# Reading the interface between a minibinder and a globin

The starting design is an 82-residue helical minibinder set against a eukaryotic globin-family protein. Every structure and binding effect here is a computational prediction, with no experimental measurement behind it.

Target sequence: MQSLQEKASEWSGVANGDAFAIDDGNVFEALGGTTQPFVDLSTNFYTRVYEDEEEWFRQIFAGSKKEDAIQNQYEFLVQRMGGPQLFSQRRGHPALIARHRPFPVTHKAAERWLHHMQQAVDTTESIDAGTKTKMMNFFRHTAYFLVAGNEMTRQGHGTSCKCKHGESKPAE

Starting binder: SIEELIAKYIGLSLKELIKLLKSGKITEDEFFKIYEAAAKREFLRLMAENKGDPEAQKRIAREHRRIVRQADTYDVETLELQ

Predicted starting complex, target first:
């Protein structure tokens, strides 16, 4: 059986090395050492998600307020990309697989999520083109990592929900 | 493997560390800080050992980033399934 990282690389088309290129430097500092670029990105993204015409996709996010989803995501991205530990200080360990377990993290959902994220990244002018490329490689690989993790836990536990650990909408 | 690094730098098996968490002796946040500290100690050792070899240092840094990312994606239940 392939590892979760091998599945993520295969399904995303992003090699593990390229997925982690975002960590070659400190993106938070490179973007000016403030949260604002990440706030802008997450705002652009969730505006698209909450206005998506496809009801099946919008319903994935219906349990959270748009403003809370934005805050959870930009705090995680800041923390993940070299900034302060904003997510962990407020919400504890990211535990991305567990926090996504209550949601239908399918290939189709990941593809639509990535479409919106690509558009949000492209329209966030405070992020340079090189950083945009690295971010999208990270997002693509991570999205399929979560699809693979969701499939693994469903096979190991059947379909029972462990929602108490994933009640909020974390980044990715 | 992170199990080997926890044993090397912490002196406990991964199963023993999970038992400490489940018994309430450490928090989940403390669990993952210990996990990451073991990885960081090995990273720093390998970087020092390979001073003057930039290609080896790039490989070491990429592996360290991969381990740190795993810490962010996993929870204790998922680690027990692995």
């Amino acid at each position: 059986m392939q590892s979760l990282q091998e599945k993520a690389s295969e399904w995303s088309g992003v090699a593990n090395g390229d997925a982690f290129a975002i960590d070659d430097g400190n993106v938070f500092e490179a973007l000016g050492g403030t949260t604002q670029p990440f706030v802008d990105l997450s705002t652009n993204f969730y505006t698209r998600v909450y206005e998506d015409e496809e009801e099946w996709f919008r319903q994935i996010f219906a349990g959270s307020k748009k403003e809370d989803a934005i805050q959870n995501q930009y705090e995680f991205l800041v923390q993940r990309m070299g900034g302060p530990q904003l997510f962990s200080q407020r919400r504890g360990h990211p535990a991305l697989i567990a926090r996504h377990r209550p949601f239908p993290v399918t290939h189709k959902a990941a593809e639509r999520w990535l479409h919106h994220m690509q558009q949000a990244v492209d329209t966030t002018e405070s992020i340079d083109a090189g950083t945009k490329t690295k971010m999208m490689n990270f997002f693509r690989h991570t999205a399929y990592f979560l699809v693979a993790g969701n499939e693994m836990t469903r096979q190991g536990h059947g379909t029972s929900c462990k929602c108490k650990h994933g009640e909020s909408k974390p980044a990715e | 493997s992170i199990e080997e690094l926890i044993a090397k730098y912490i002196g406990l098996s991964l199963k023993e560390l999970i038992k400490l968490l489940k018994s309430g002796k450490i928090t989940e946040d403390e669990f993952f800080k210990i996990y990451e500290a073991a990885a960081k100690r090995e990273f720093l050792r390998l970087m020092a050992e390979n001073k003057g070899d930039p290609e080896a240092q790039k490989r070491i840094a990429r592996e360290h980033r991969r381990i740190v990312r795993q810490a962010d994606t996993y929870d204790v239940e998922t680690l027990e399934l692995q």

The binder sits mainly on its fourth helix, the following loop and its fifth helix. Its Phe32, Ala71, Asp72 and Tyr74 meet the target's loop at His93 and Pro94. Its Arg66, Thr73 and Thr78 rest on the target's hydrophobic Phe20, Leu96, Ile97 and Phe145, while its Asp75 and Glu77 form salt bridges with the target's Arg101. Each trial mutates the baseline, meaning the best design so far.

## Helix 4 and the loop beyond it

Q: Is it true that R65M, D72L and E77R together would leave binding unaffected?

A: No, predicted binding drops. In the baseline, binder Arg65 grazes target Asp23 and Asp24, Asp72 rests on target Pro94, and Glu77 pairs with target Arg101. The variant cannot be placed reliably. An arginine facing Arg101 could turn attraction into repulsion, but no mutation is isolated.

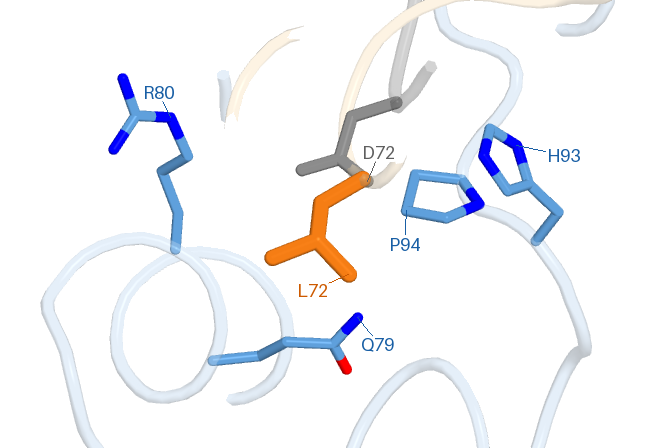
D72L near target Gln79, Arg80, His93 and Pro94, with the old side chain gray, the new one orange and target residues blue. In every panel, a dashed line is a polar contact in that particular model; the text follows the consensus of the predictions, so the two can differ.

Q: What do R65F, R66W and Y74E do to binding?

A: They are predicted to impair it, and no dependable pose emerges. Binder Arg66 normally lies against target Phe20, and Tyr74 against target Phe145. Glutamate is probably a poor partner for that ring, though the bulky aromatics at 65 and 66 may also contribute.

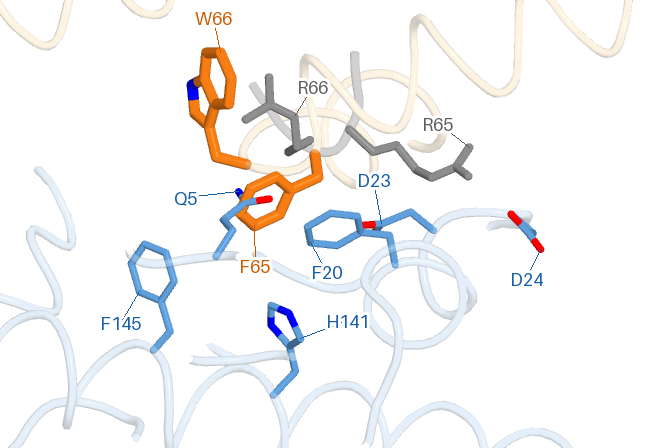
R65F and R66W, laid onto the earlier pose, near target Phe20, Asp23 and Asp24.

Q: How does the R65N, R69I, Q70N variant compare with the baseline in affinity?

A: Its predicted affinity falls short, and its position is uncertain. The original helix 4 side chains only brush the target: Arg65 at Asp23 and Asp24, Arg69 at Arg80, and Gln70 at Gln5. Such faint contacts do not explain the loss.

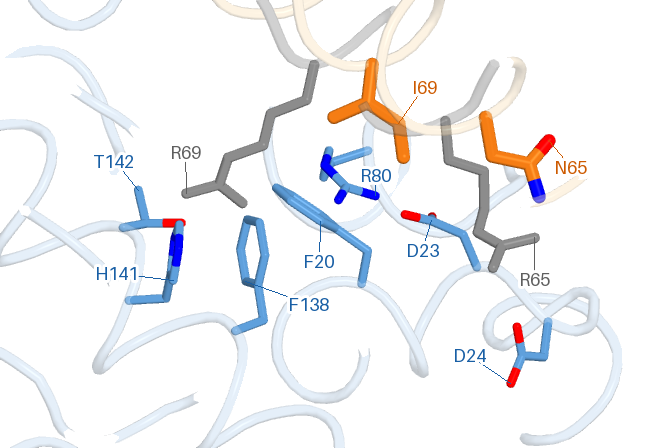
R69I and R65N near target Phe20, Asp23, Asp24 and Arg80.

Q: How do R66N, R69L and Y74W change binding?

A: They erode modelled binding, leaving no settled pose. The binder's shorter Asn66 may not reach target Phe20, Leu69 removes a charge near target Arg80, and Trp74 may crowd target Phe145. Any of these could matter.

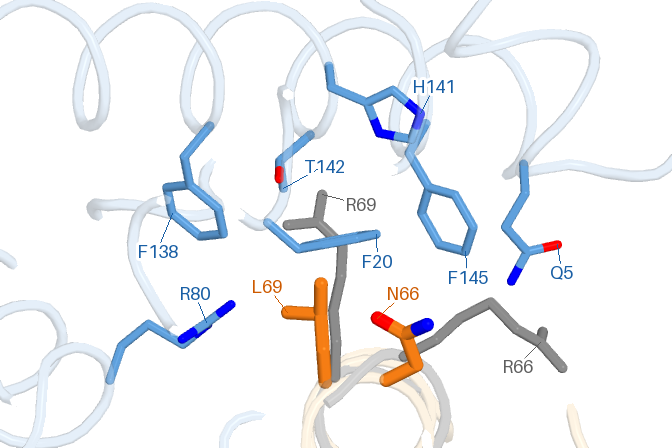
R69L and R66N near target Phe20, Arg80 and Phe145.

Q: Does binding survive R69T intact?

A: No, it is predicted to weaken, and the binder's placement becomes unclear. This isolates binder Arg69, whose slight touch on target Arg80 offers little explanation. Threonine is shorter, uncharged and less at home in a helix, so reach, charge or helix stability could be involved.

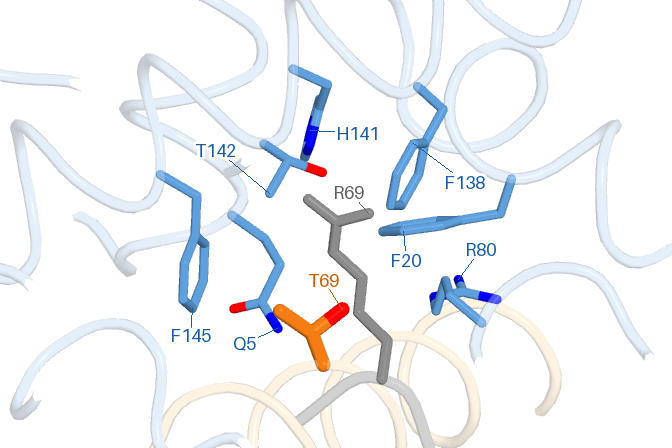
R69T near target Phe20, Arg80 and Phe138.

## The loop and its flanking helices

Q: Does binding rise after D75N?

A: No, computed binding falls, with no trustworthy pose. Binder Asp75 sits against target Ala95 and Ala98 and forms a salt bridge with target Arg101. Asparagine keeps nearly the same shape but lacks the charge, which suggests that the charge matters here.

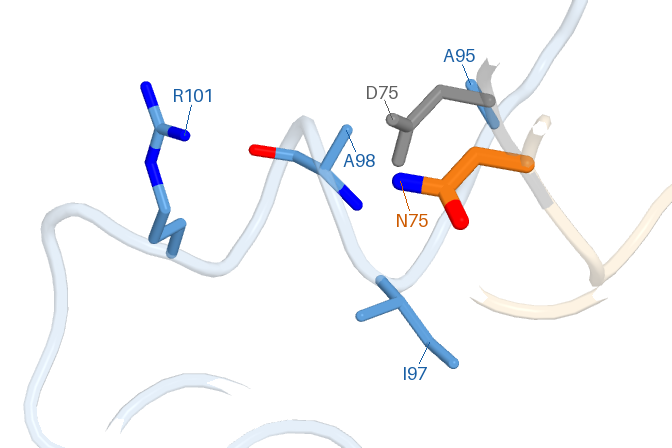
D75N near target Ala95, Ile97, Ala98 and Arg101.

Q: Is it true that R65K, D72E and L81M would leave binding as it is?

A: No, binding is expected to drop, and the arrangement is unresolved. All three mutations are conservative. Binder Asp72 leans on target Pro94, while Arg65 and Leu81 only skim the target's aspartates and Thr153, respectively. The contacts give no clear cause, and the starting design remains the baseline.

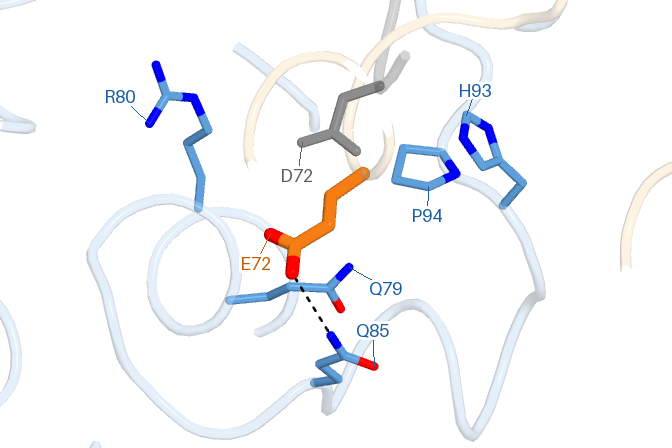
D72E near target Gln79, Arg80, His93 and Pro94.

## Helix 3 and the target's loop

Q: What does F32Y do to binding?

A: It enhances predicted binding and becomes the baseline. Binder Tyr32 lies against target His93 just as phenylalanine does, but the pose shifts. Binder Arg69 now presses on target Arg80, and Thr73 gains packing on target Phe76 and a backbone hydrogen bond with target Ala95. Thr73 leaves target Phe145, and Asp72 eases away from target Pro94. The benefit seems to come from this repositioning, since the added hydroxyl shows no bond of its own.

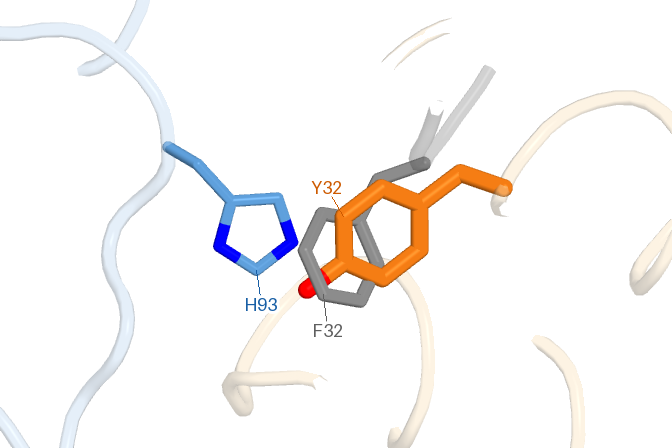
F32Y beside target His93.

## From helix 4 to the binder's tail

Q: How does the R62E, E77F, Q82A variant compare with the baseline?

A: It falls far short in predicted affinity and has no credible pose. The mutations remove the charges that pair binder Arg62 with target Asp24 and Glu77 with target Arg101, and trim away Gln82's contact with target Gln5. Glu62 might also repel Asp24, but the effects cannot be separated.

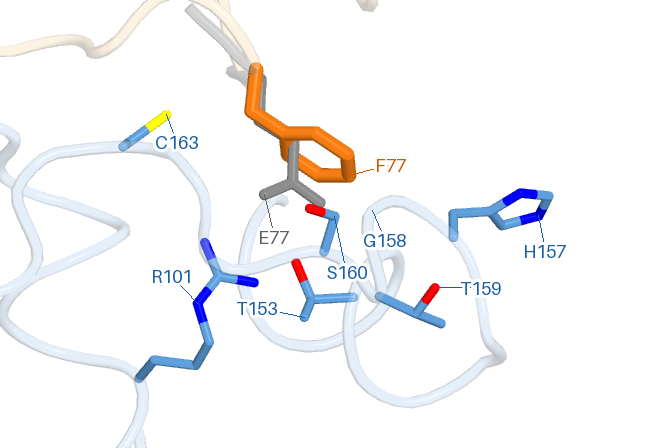
E77F, laid onto the earlier pose, near target Arg101 and Thr153.

Q: Briefly, how does T73L change binding?

A: It sharply erodes computed binding. Binder Thr73 nestles against target Phe76 and Leu96, with backbone hydrogen bonds to target Ala95 and Leu96. Leucine suits such hydrophobic neighbours chemically, yet the variant finds no reliable position. The larger side chain may not fit this particular baseline's pose.

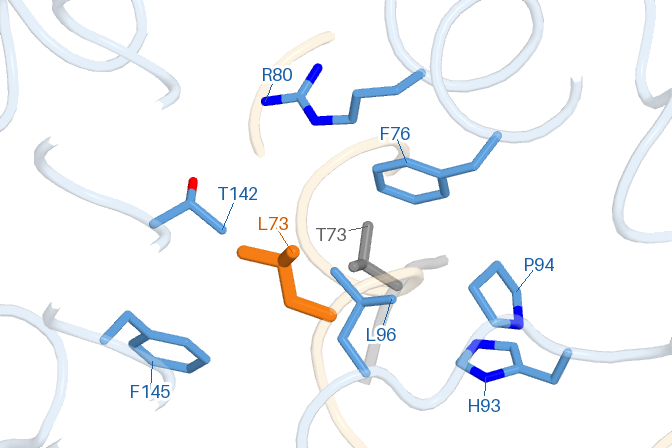
T73L near target Phe76, Leu96, Thr142 and Phe145.

Q: Does binding survive A71M, Y74H and Q82L intact?

A: No, it is predicted to weaken greatly, with the pose left in doubt. Binder Ala71 bonds to target His93 through its backbone, Tyr74 covers target Leu96, Ile97 and Phe145, and Gln82 meets target Gln5. Methionine may crowd the target's loop, and histidine may cover the hydrophobic patch less well, but neither is tested alone.

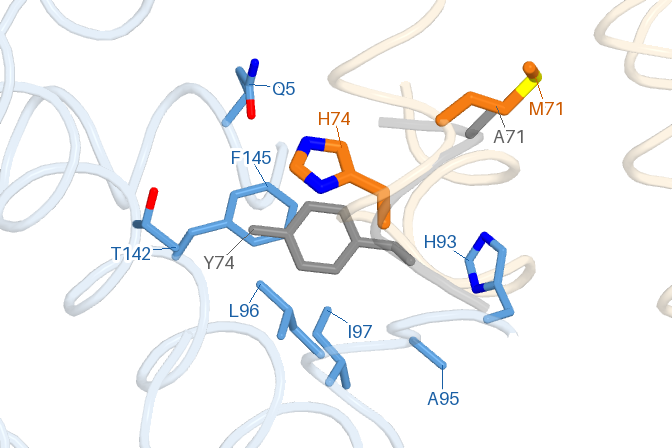
Y74H and A71M near target His93, Leu96, Ile97 and Phe145.

Q: Does binding rise after Y32F, D72W and Q82E?

A: Yes, predicted binding rises, and all three carry forward. The binder's restored Phe32 stays on target His93. Where Asp72 hardly reaches the target's loop, Trp72 spreads across target Gln79, Arg80, Gln85 and Pro94, and its backbone bonds with target Ala95. Glu82 trades contact with target Gln5 for packing on target Leu4 and a hydrogen bond to its backbone.

Binder Arg62, Arg66 and Arg69 also gain contacts along target Asp23 to Gly25, while Thr73 loses target Phe76 and Ala95, and Tyr74 loses target Leu96. Tryptophan's broad ring is a plausible contributor, but the gain belongs to the combination.

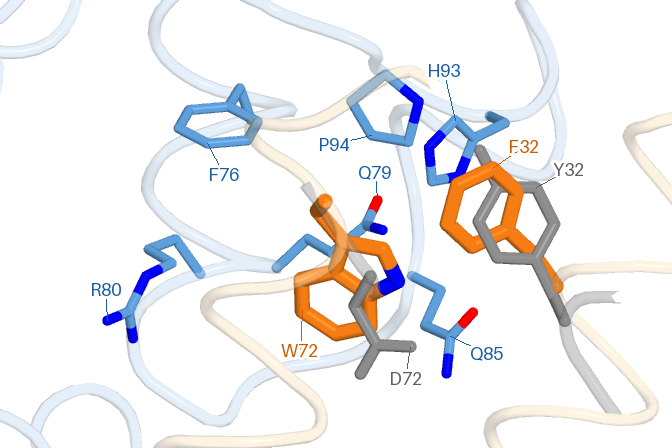
D72W and Y32F near target Gln79, Arg80, Gln85, His93 and Pro94.

Q: Is it true that R66Y, Y74P and L81M would leave binding unaffected?

A: No, modelled binding drops steeply, and no convincing pose remains. Binder Arg66 contacts target Phe20 and Asp23, and Leu81 contacts target Met152. Tyr74 rests on target Phe145 and hydrogen-bonds to target Gln5 and, through its backbone, His93. Proline removes the aromatic ring and constrains the backbone, making it a likely but unproven cause.

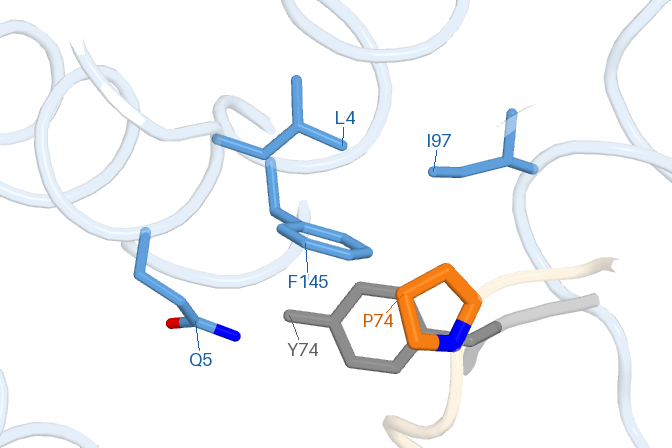
Y74P near target Leu4, Gln5, Ile97 and Phe145.

Q: What do A71S, T73L and L81K do to binding?

A: They greatly enhance predicted binding and form the new baseline. Binder Leu73 keeps threonine's backbone hydrogen bonds with target Leu96 and Ile97, and extends its packing from Leu96 to target Thr142 and Phe145. Ser71 still only grazes target His93, and Lys81 still lies on target Met152. New hydrogen bonds link binder Asp29 to target His93, Arg66 to target Gln5, and Trp72 to target Leu96, while Arg66 and Arg69 give up contacts with target Asp23 and Gly25, respectively.

T73L alone sharply lowers predicted binding on an earlier baseline, so its value appears to depend on context, perhaps Trp72 or the accompanying mutations.

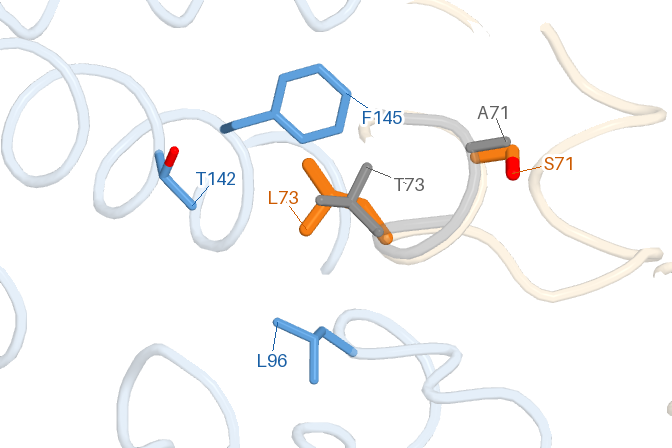
T73L and A71S near target Leu96, Thr142 and Phe145.

## Helix 4 and the target's aspartates

Q: How does the R65L variant compare with the baseline in affinity?

A: It matches it closely in the prediction and is not carried forward. Binder Arg65 hydrogen-bonds to the backbone of target Asp23 and Asp24, whereas Leu65 just brushes Asp23. Binder Arg62 loses packing on target Asp24 and Gln70 its bond to target Arg80, while Ser71 gains a backbone bond to target His93. Arg65's hydrogen bonds therefore seem dispensable in this setting.

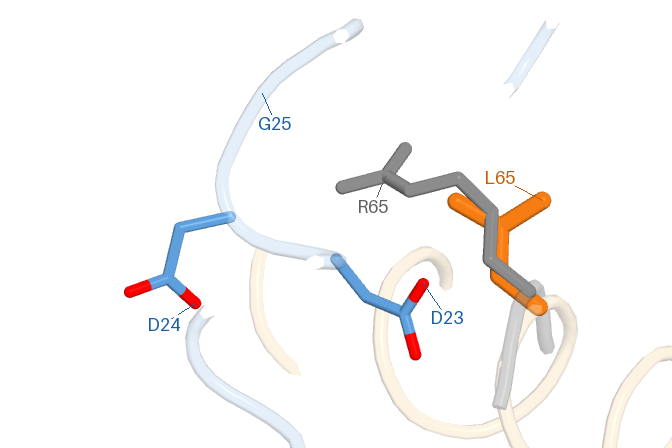
R65L near target Asp23, Asp24 and Gly25.

## The whole interface

The best design carries A71S, D72W, T73L, L81K and Q82E. Its predicted binding is far better than the starting design's, and its modelled pose is well defined.

Final binder: SIEELIAKYIGLSLKELIKLLKSGKITEDEFFKIYEAAAKREFLRLMAENKGDPEAQKRIAREHRRIVRQSWLYDVETLEKE

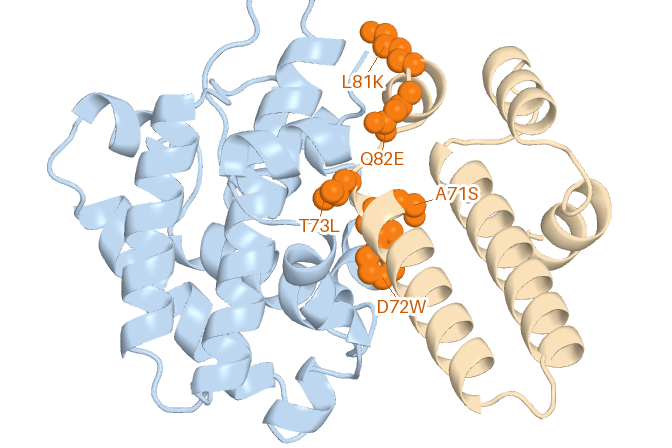
The final complex, with the target pale blue, the binder pale orange and side chains that differ from the start as orange spheres.

The predictions favor an interface centred on binder positions 72 to 75, with backbone hydrogen bonds to the target's His93 and Ala95 to Ile97. Around that backbone they favor a broad tryptophan at 72 against target Gln79, Arg80 and Pro94, leucine at 73 toward target Leu96 and Phe145, tyrosine at 74 on Phe145, and a negative charge at 75 for target Arg101.

At the edges, the preferred design keeps an aromatic ring at 32 on target His93, and arginines at 62 and 69 paired with target Asp24 and Asp23. Its Lys81 meets target Met152 and its Glu82 meets target Leu4, though neither is tested alone. Position 65 tolerates leucine.

The predictions argue against neutralizing Asp75, shortening Arg69 to threonine, or introducing Leu73 without regard to its neighbours. Every variant that replaces Arg66, Tyr74 or Glu77 also fares worse, although always alongside other mutations.